Client: An exposed phenylalanine sits in a loop of my target, large ribosomal subunit protein uL5 from Aquifex aeolicus, and my minibinder is modelled against it.

Target: MSATETKYVPRLYKKYKEEVVPILQKKFNYKSPMQIPRLQKIVVNMGVGEAVQDIRQLERAVEDLRAITGQQPVITRARKSEAGFKLRKGMPIGCKVTLRKERMWDFLDKLISVALPRVKDFKGLSPRSFDGRGNYAFGIAEQIVFPEIDYDKVDRIRGMDIIINTTAETDEEAFWLLSLLGLPIRSM

Starting binder: MSFEQQDRLAELQQRLWRLRDATGGQNPVQVGAMLGVGGDPERMLRLLRRFIRKYERYVRRKPSPGAEEMLAFLREALPIVEANAREHRRARQ

Folding the sequences together gives this model.
Amino acid sequence: MSATETKYVPRLYKKYKEEVVPILQKKFNYKSPMQIPRLQKIVVNMGVGEAVQDIRQLERAVEDLRAITGQQPVITRARKSEAGFKLRKGMPIGCKVTLRKERMWDFLDKLISVALPRVKDFKGLSPRSFDGRGNYAFGIAEQIVFPEIDYDKVDRIRGMDIIINTTAETDEEAFWLLSLLGLPIRSM
Amino acid sequence: MSFEQQDRLAELQQRLWRLRDATGGQNPVQVGAMLGVGGDPERMLRLLRRFIRKYERYVRRKPSPGAEEMLAFLREALPIVEANAREHRRARQ
Repeated sequence: MSATETKYVPRLYKKYKEEVVPILQKKFNYKSPMQIPRLQKIVVNMGVGEAVQDIRQLERAVEDLRAITGQQPVITRARKSEAGFKLRKGMPIGCKVTLRKERMWDFLDKLISVALPRVKDFKGLSPRSFDGRGNYAFGIAEQIVFPEIDYDKVDRIRGMDIIINTTAETDEEAFWLLSLLGLPIRSM
Repeated sequence: MSFEQQDRLAELQQRLWRLRDATGGQNPVQVGAMLGVGGDPERMLRLLRRFIRKYERYVRRKPSPGAEEMLAFLREALPIVEANAREHRRARQ
């Protein structure tokens, strides 16, 4: 065998193509390859409500999210005023990253293989966290489950929202896609 | 925490997503810390109580549909988070 074809392919993308796609096609009897569900993007969001009063809290959250995802976060800002939340349009309220392609697959792999197993007494993710259109979202309460976070340097425990967007048309298709990739969602 | 409690928190999470849309963007509340997997139950309870007090003041001074929905969410989550904190405290003793 020649050693000429050494292109990096995320481990989980290889699993998707070689194992998950054939199972989905057989189970749902898709008529076209375009119907087979794909991962589109993963959004990781940190809400930082105290950023308005203490910008250092936002800076720390940005550092954590960059370390975890390997991508520079963007600042999230209020899109419109809402008097009940004491928000004005443009106020910083957190940070997020949108992960696609290789970074998306590598992050999902780390989430499944490293972060979720570190959760104490973890018994699986809820099957009720689908949005009715094949997207899945849940929260992680503590950034320290990710190996990139140096526990000795943590000044504050921060949680995050993880939103997985797929091309699946139904929650059932998305459930099978994500479960076959290894995301530990409890049976419906 | 029971599967029923976990699933109820997941349903509450979906309401937070709707509130985010209503506020035109990201909600300033730390959703991951409040409803996330792996949270310290006592810390989650302290945080939840702090936000309840904050939103009670907001609603009293200047009611709005967004603030009222956030307060309703926080109050609905409270008994679940309290029960989980009690279980955690018992297990430590």

Consultant: That is target F85, which meets binder Y55, Y58 and M70. Elsewhere, binder helix 1 runs past target R186, R128 and D161, and a binder loop pairs with the target backbone at G139 and A141. All structures and outcomes here are computed, not measured.

Client: With the start as the current lead, how does V31R+V37N+S64Y fare?

Consultant: It probably scores below the start, which stays. Binder R31 gains a salt bridge to target D161, while Y64 trades a hydrogen bond to target G84 for packing on E82. In the binder loop, N37 keeps the backbone pairing but loses valine's packing against target V119 and I140. An amide may suit that hydrophobic patch poorly.

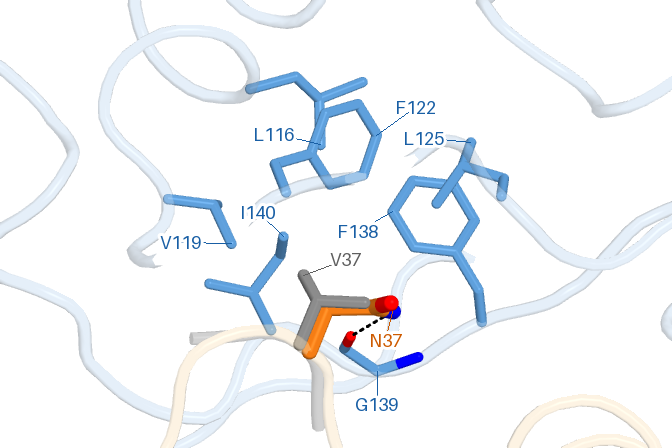
V37N beside target V119, G139 and I140, with the old side chain gray, the new one orange and target residues blue. These views use one predicted model apiece and draw its polar contacts as dashes; the description keeps to bonds found in a majority of the models.

Client: What about A10H+G24Q+G25E?

Consultant: That scores far below the start. In binder helix 1, A10 rests against target R128, whereas the larger histidine meets S126. The replacements for the two loop glycines reach target R79 and K80, but the binder shifts and loses hydrogen bonds to target G124 and I157. The added bulk may disturb its seating.

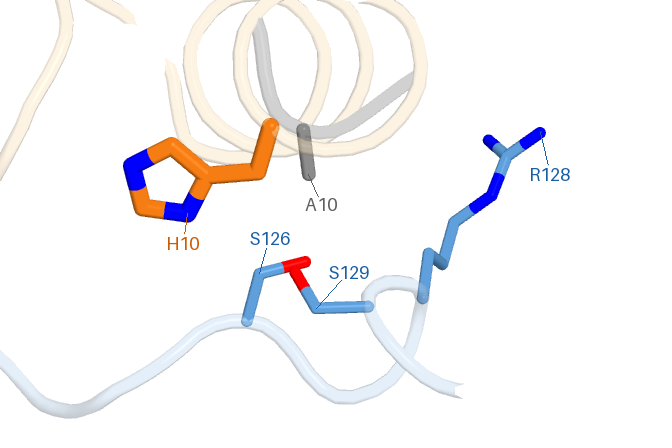
A10H with target S126, R128 and S129.

Client: And Q14G+W17R+Q30E?

Consultant: Far below the start. The mutations remove the helix 1 side chains that bond to target S129 and cover A137, D161 and I163, and put a charge near target G47. No reliable placement emerges, so the new contacts are unknown. Glycine may also destabilize the helix.

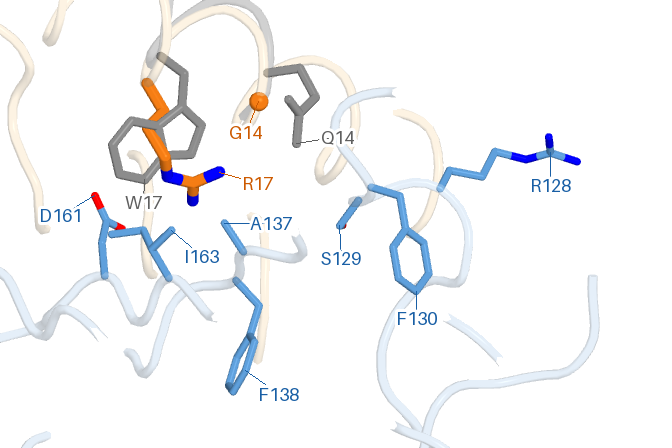
W17R and Q14G near target S129, A137, D161 and I163.

Client: Where does F3D+Q30L+G36S land?

Consultant: It also scores far below the start, with no dependable binding geometry. Aspartate removes the binder ring that lies against target K123 and R186, and leucine makes binder position 30 nonpolar. Binder G36 skims target G139 to A141, where a side chain might not fit. Any of the three could be responsible.

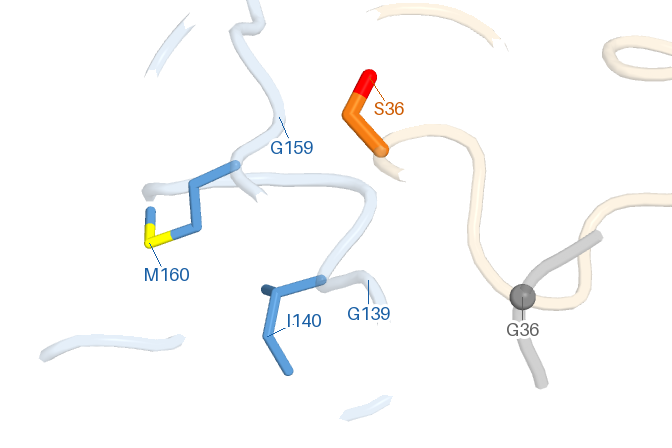
G36S near target G139 and I140, with the old binder overlaid on the new pose.

Client: How about W17R+G32A+R61E?

Consultant: This design scores far above the start and becomes the current lead. Binder R17 still touches target A137 and replaces tryptophan's packing on D161 with a salt bridge, a plausible match for that acidic strand residue. Binder A32 loses glycine's backbone bond to target D161 but may steady helix 2, and E61 has no lasting contact. W17R also appears in a design that scores far below the start, so its companions matter.

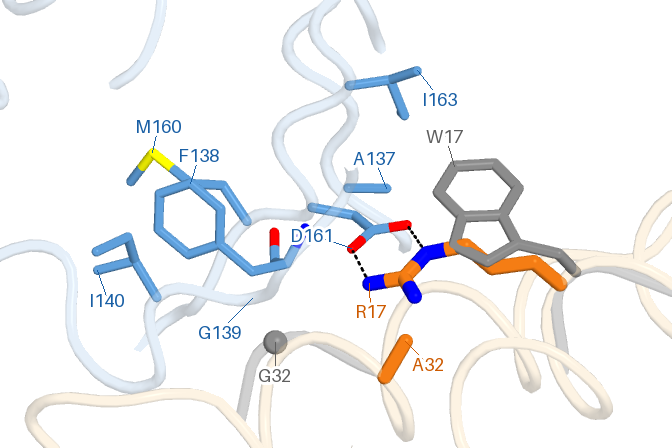
W17R and G32A with target A137, G139 and D161.

Client: On that background, what does N27E+M34L+K62E do?

Consultant: It scores about level with the current lead and is not kept. Binder position 27 loses its faint contact with target G49 and F85. Binder 34 still grazes target A141, and binder 62 still leans on target A83, so little changes at these sites.

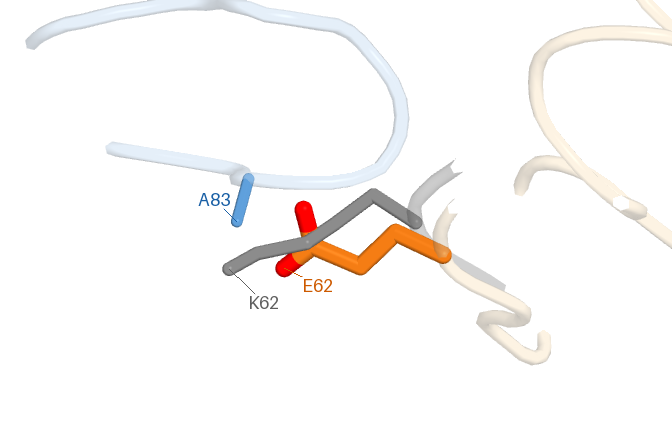
K62E beside target A83.

Client: And Q13H+Q30D+K62N?

Consultant: Level again, so the current lead stands. There, binder Q30 packs against target G47 and hydrogen-bonds to G49 and E50. The shorter D30 turns to target G159 as the pose shifts, and binder N62 loosens from target A83. Binder H13 bonds to target D161, and new salt bridges reach target R128 and D131, perhaps offsetting the losses.

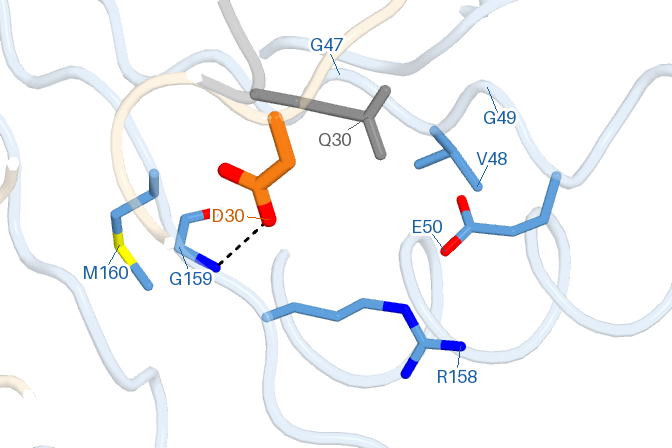
Q30D among target G47, G49, E50 and G159.

Client: What happens with A10D+Q14R+G38A?

Consultant: It scores far below the current lead, and the binder cannot be placed with confidence. Binder A10 normally nestles against target R128 and Q14 bonds to the target S129 backbone, so larger, charged replacements may not fit. Alanine at binder 38 could also strain the loop beside target A141.

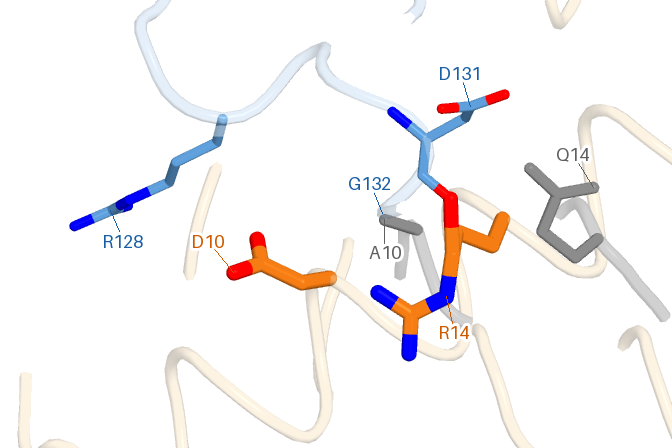
Q14R and A10D near target R128 and D131, with the old binder overlaid on the new pose.

Client: How does N27E+L47E+K62E compare?

Consultant: It scores above the current lead and replaces it. Binder E27 now packs against target G49, its neighbour P28 gains target F85, and E62 eases off target A83. Binder position 47, in helix 3, has no steady contact before or after. Since N27E+K62E scores level alongside M34L, either L47E helps indirectly or M34L masks a benefit. The contacts don't settle which.

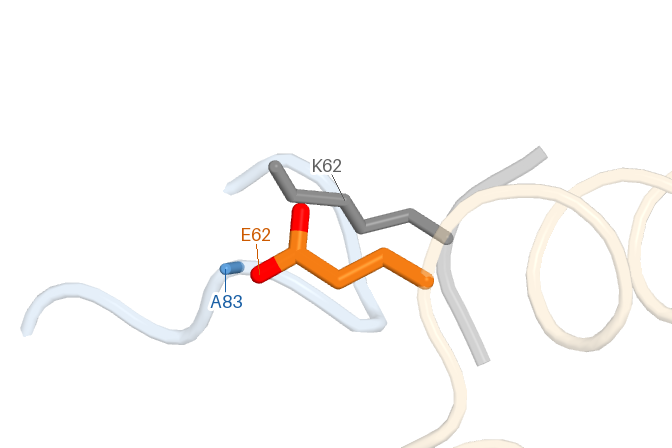
K62E next to target A83.

Client: What of E4Y+E11Q+Q30T?

Consultant: That one scores below the current lead. Binder Q11 still touches target R128 but, being neutral, loses the salt bridge. Binder T30 bonds to target G47 and gives up glutamine's bonds to G49 and E50. Binder position 4 stays clear of the target, so lost charge or lost reach seems the likelier cause.

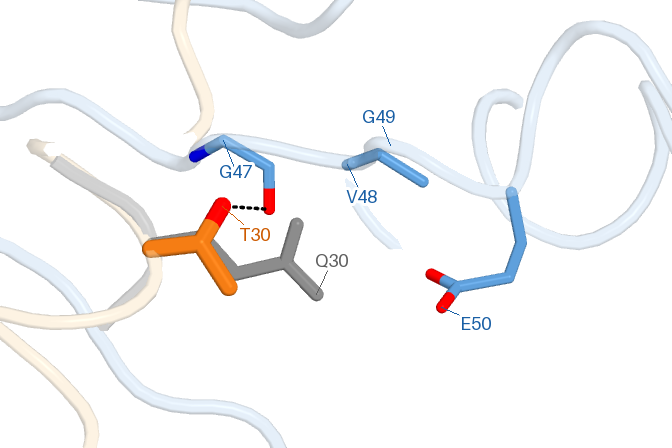
Q30T with target G47, V48, G49 and E50.

Client: And Q26L+R43Y+R50K?

Consultant: Far below the current lead. Binder Q26 hydrogen-bonds to target N45 and T76, which leucine cannot do, and L26 lies against target F85 instead. In binder helix 3, Y43 loses arginine's contact with target I157, and K50 loses the salt bridge to target E50. Each mutation removes an interaction, so the cost may be shared.

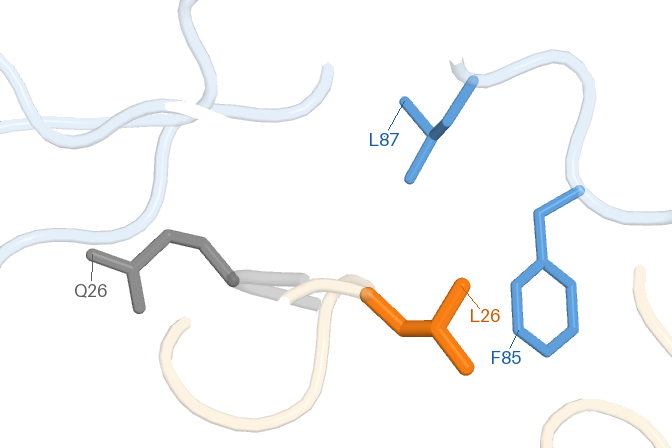
Q26L near target F85 and L87, with the old binder overlaid on the new pose.

Client: What comes of R20Q+T23V+Y55V?

Consultant: It scores far below the current lead. Binder Q20 removes a positive charge near target R79, and V23 keeps threonine's contact with target F85. Binder V55, however, hardly reaches the ring that tyrosine packs against. Losing that aromatic cover may outweigh any charge relief, and helix 1 also loses packing on target S126 and R128.

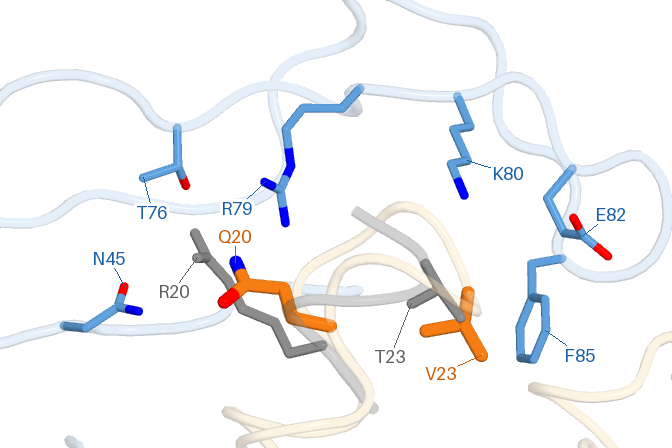
T23V and R20Q with target R79, E82 and F85.

Client: How does V29D+A33Q+G38S do?

Consultant: The design scores below the current lead despite new hydrogen bonds, from binder Q33 to target N45 and G47, and from binder S38 to target A141 and E142. Binder V29 packs against target N45 and D161, whereas D29 bonds to N45 but sets one carboxylate beside another. That repulsion may be the cost, along with lost packing on target R128.

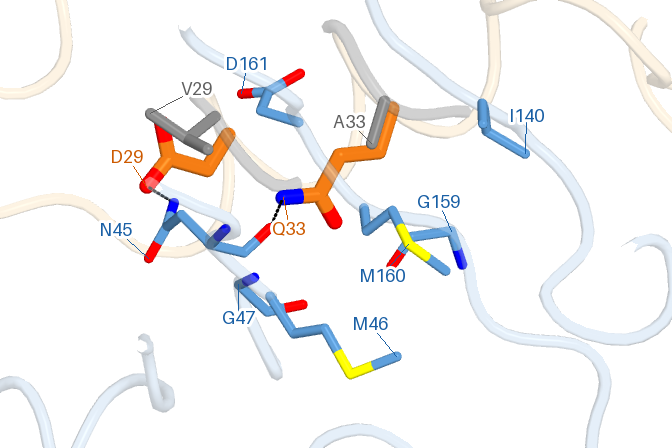
A33Q and V29D among target N45, G47, M160 and D161.

Client: And R20A+D21A+G25S?

Consultant: It scores slightly above the current lead and is kept. Neither alanine holds a target contact, but binder R20 no longer sits beside the like-charged target R79. Binder G25 only brushes target L87 and I93, while S25 packs against F85. Both changes may help a little, although binder Q26 loses its bond to target T76.

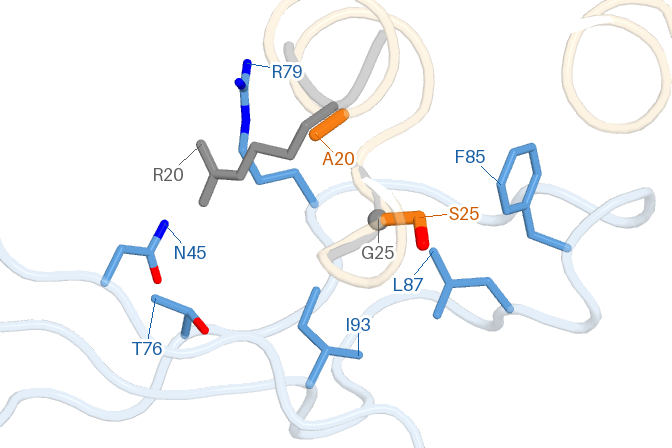
G25S and R20A with target R79, F85, L87 and I93.

Client: Which design ranks highest overall?

Consultant: That one, which scores far above the start with a confidently predicted interface. It carries W17R+G32A+R61E, N27E+L47E+K62E and R20A+D21A+G25S.

Its sequence: MSFEQQDRLAELQQRLRRLAAATGSQEPVQVAAMLGVGGDPERMLRELRRFIRKYERYVREEPSPGAEEMLAFLREALPIVEANAREHRRARQ

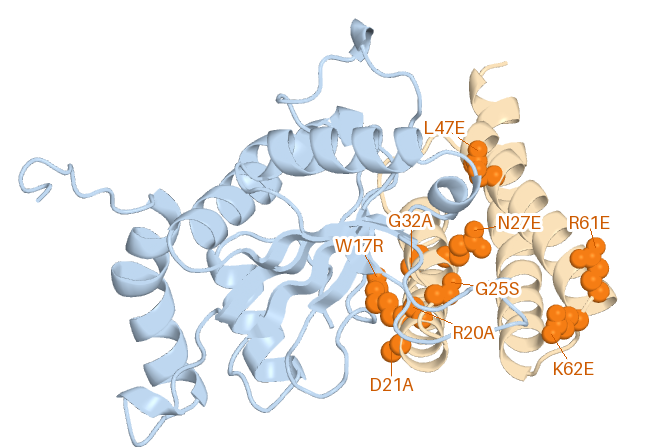
The final complex, with the target pale blue, the binder pale orange and side chains that differ from the start as orange spheres.

Client: So what does this target want from a binder?

Consultant: The mutations come in groups, so preferences at single positions are inferences. Around target F85, the predictions favor a pocket of binder Y55 and Y58, lined by T23, S25, P28 and M70. Along binder helix 1, they favor aromatic F3, acidic D7 and E11 and a small A10 facing target R186 and R128. Binder Q6 and Q14 supply amides for the target backbone, and R17 supplies a positive charge for target D161.

In binder helix 2, they favor hydrogen-bonding side chains at 26 and 30, and compact nonpolar ones at 29 and 33. The following loop does best with hydrophobic V37 between two glycines, its backbone paired with target G139 and A141, while binder R43 reaches target E142 and I157.

The predictions argue against like charges beside target D161 or R79, bulk at binder 10, and stripping the ring from binder 55. They also give little reward for new polar contacts that come at the expense of existing packing.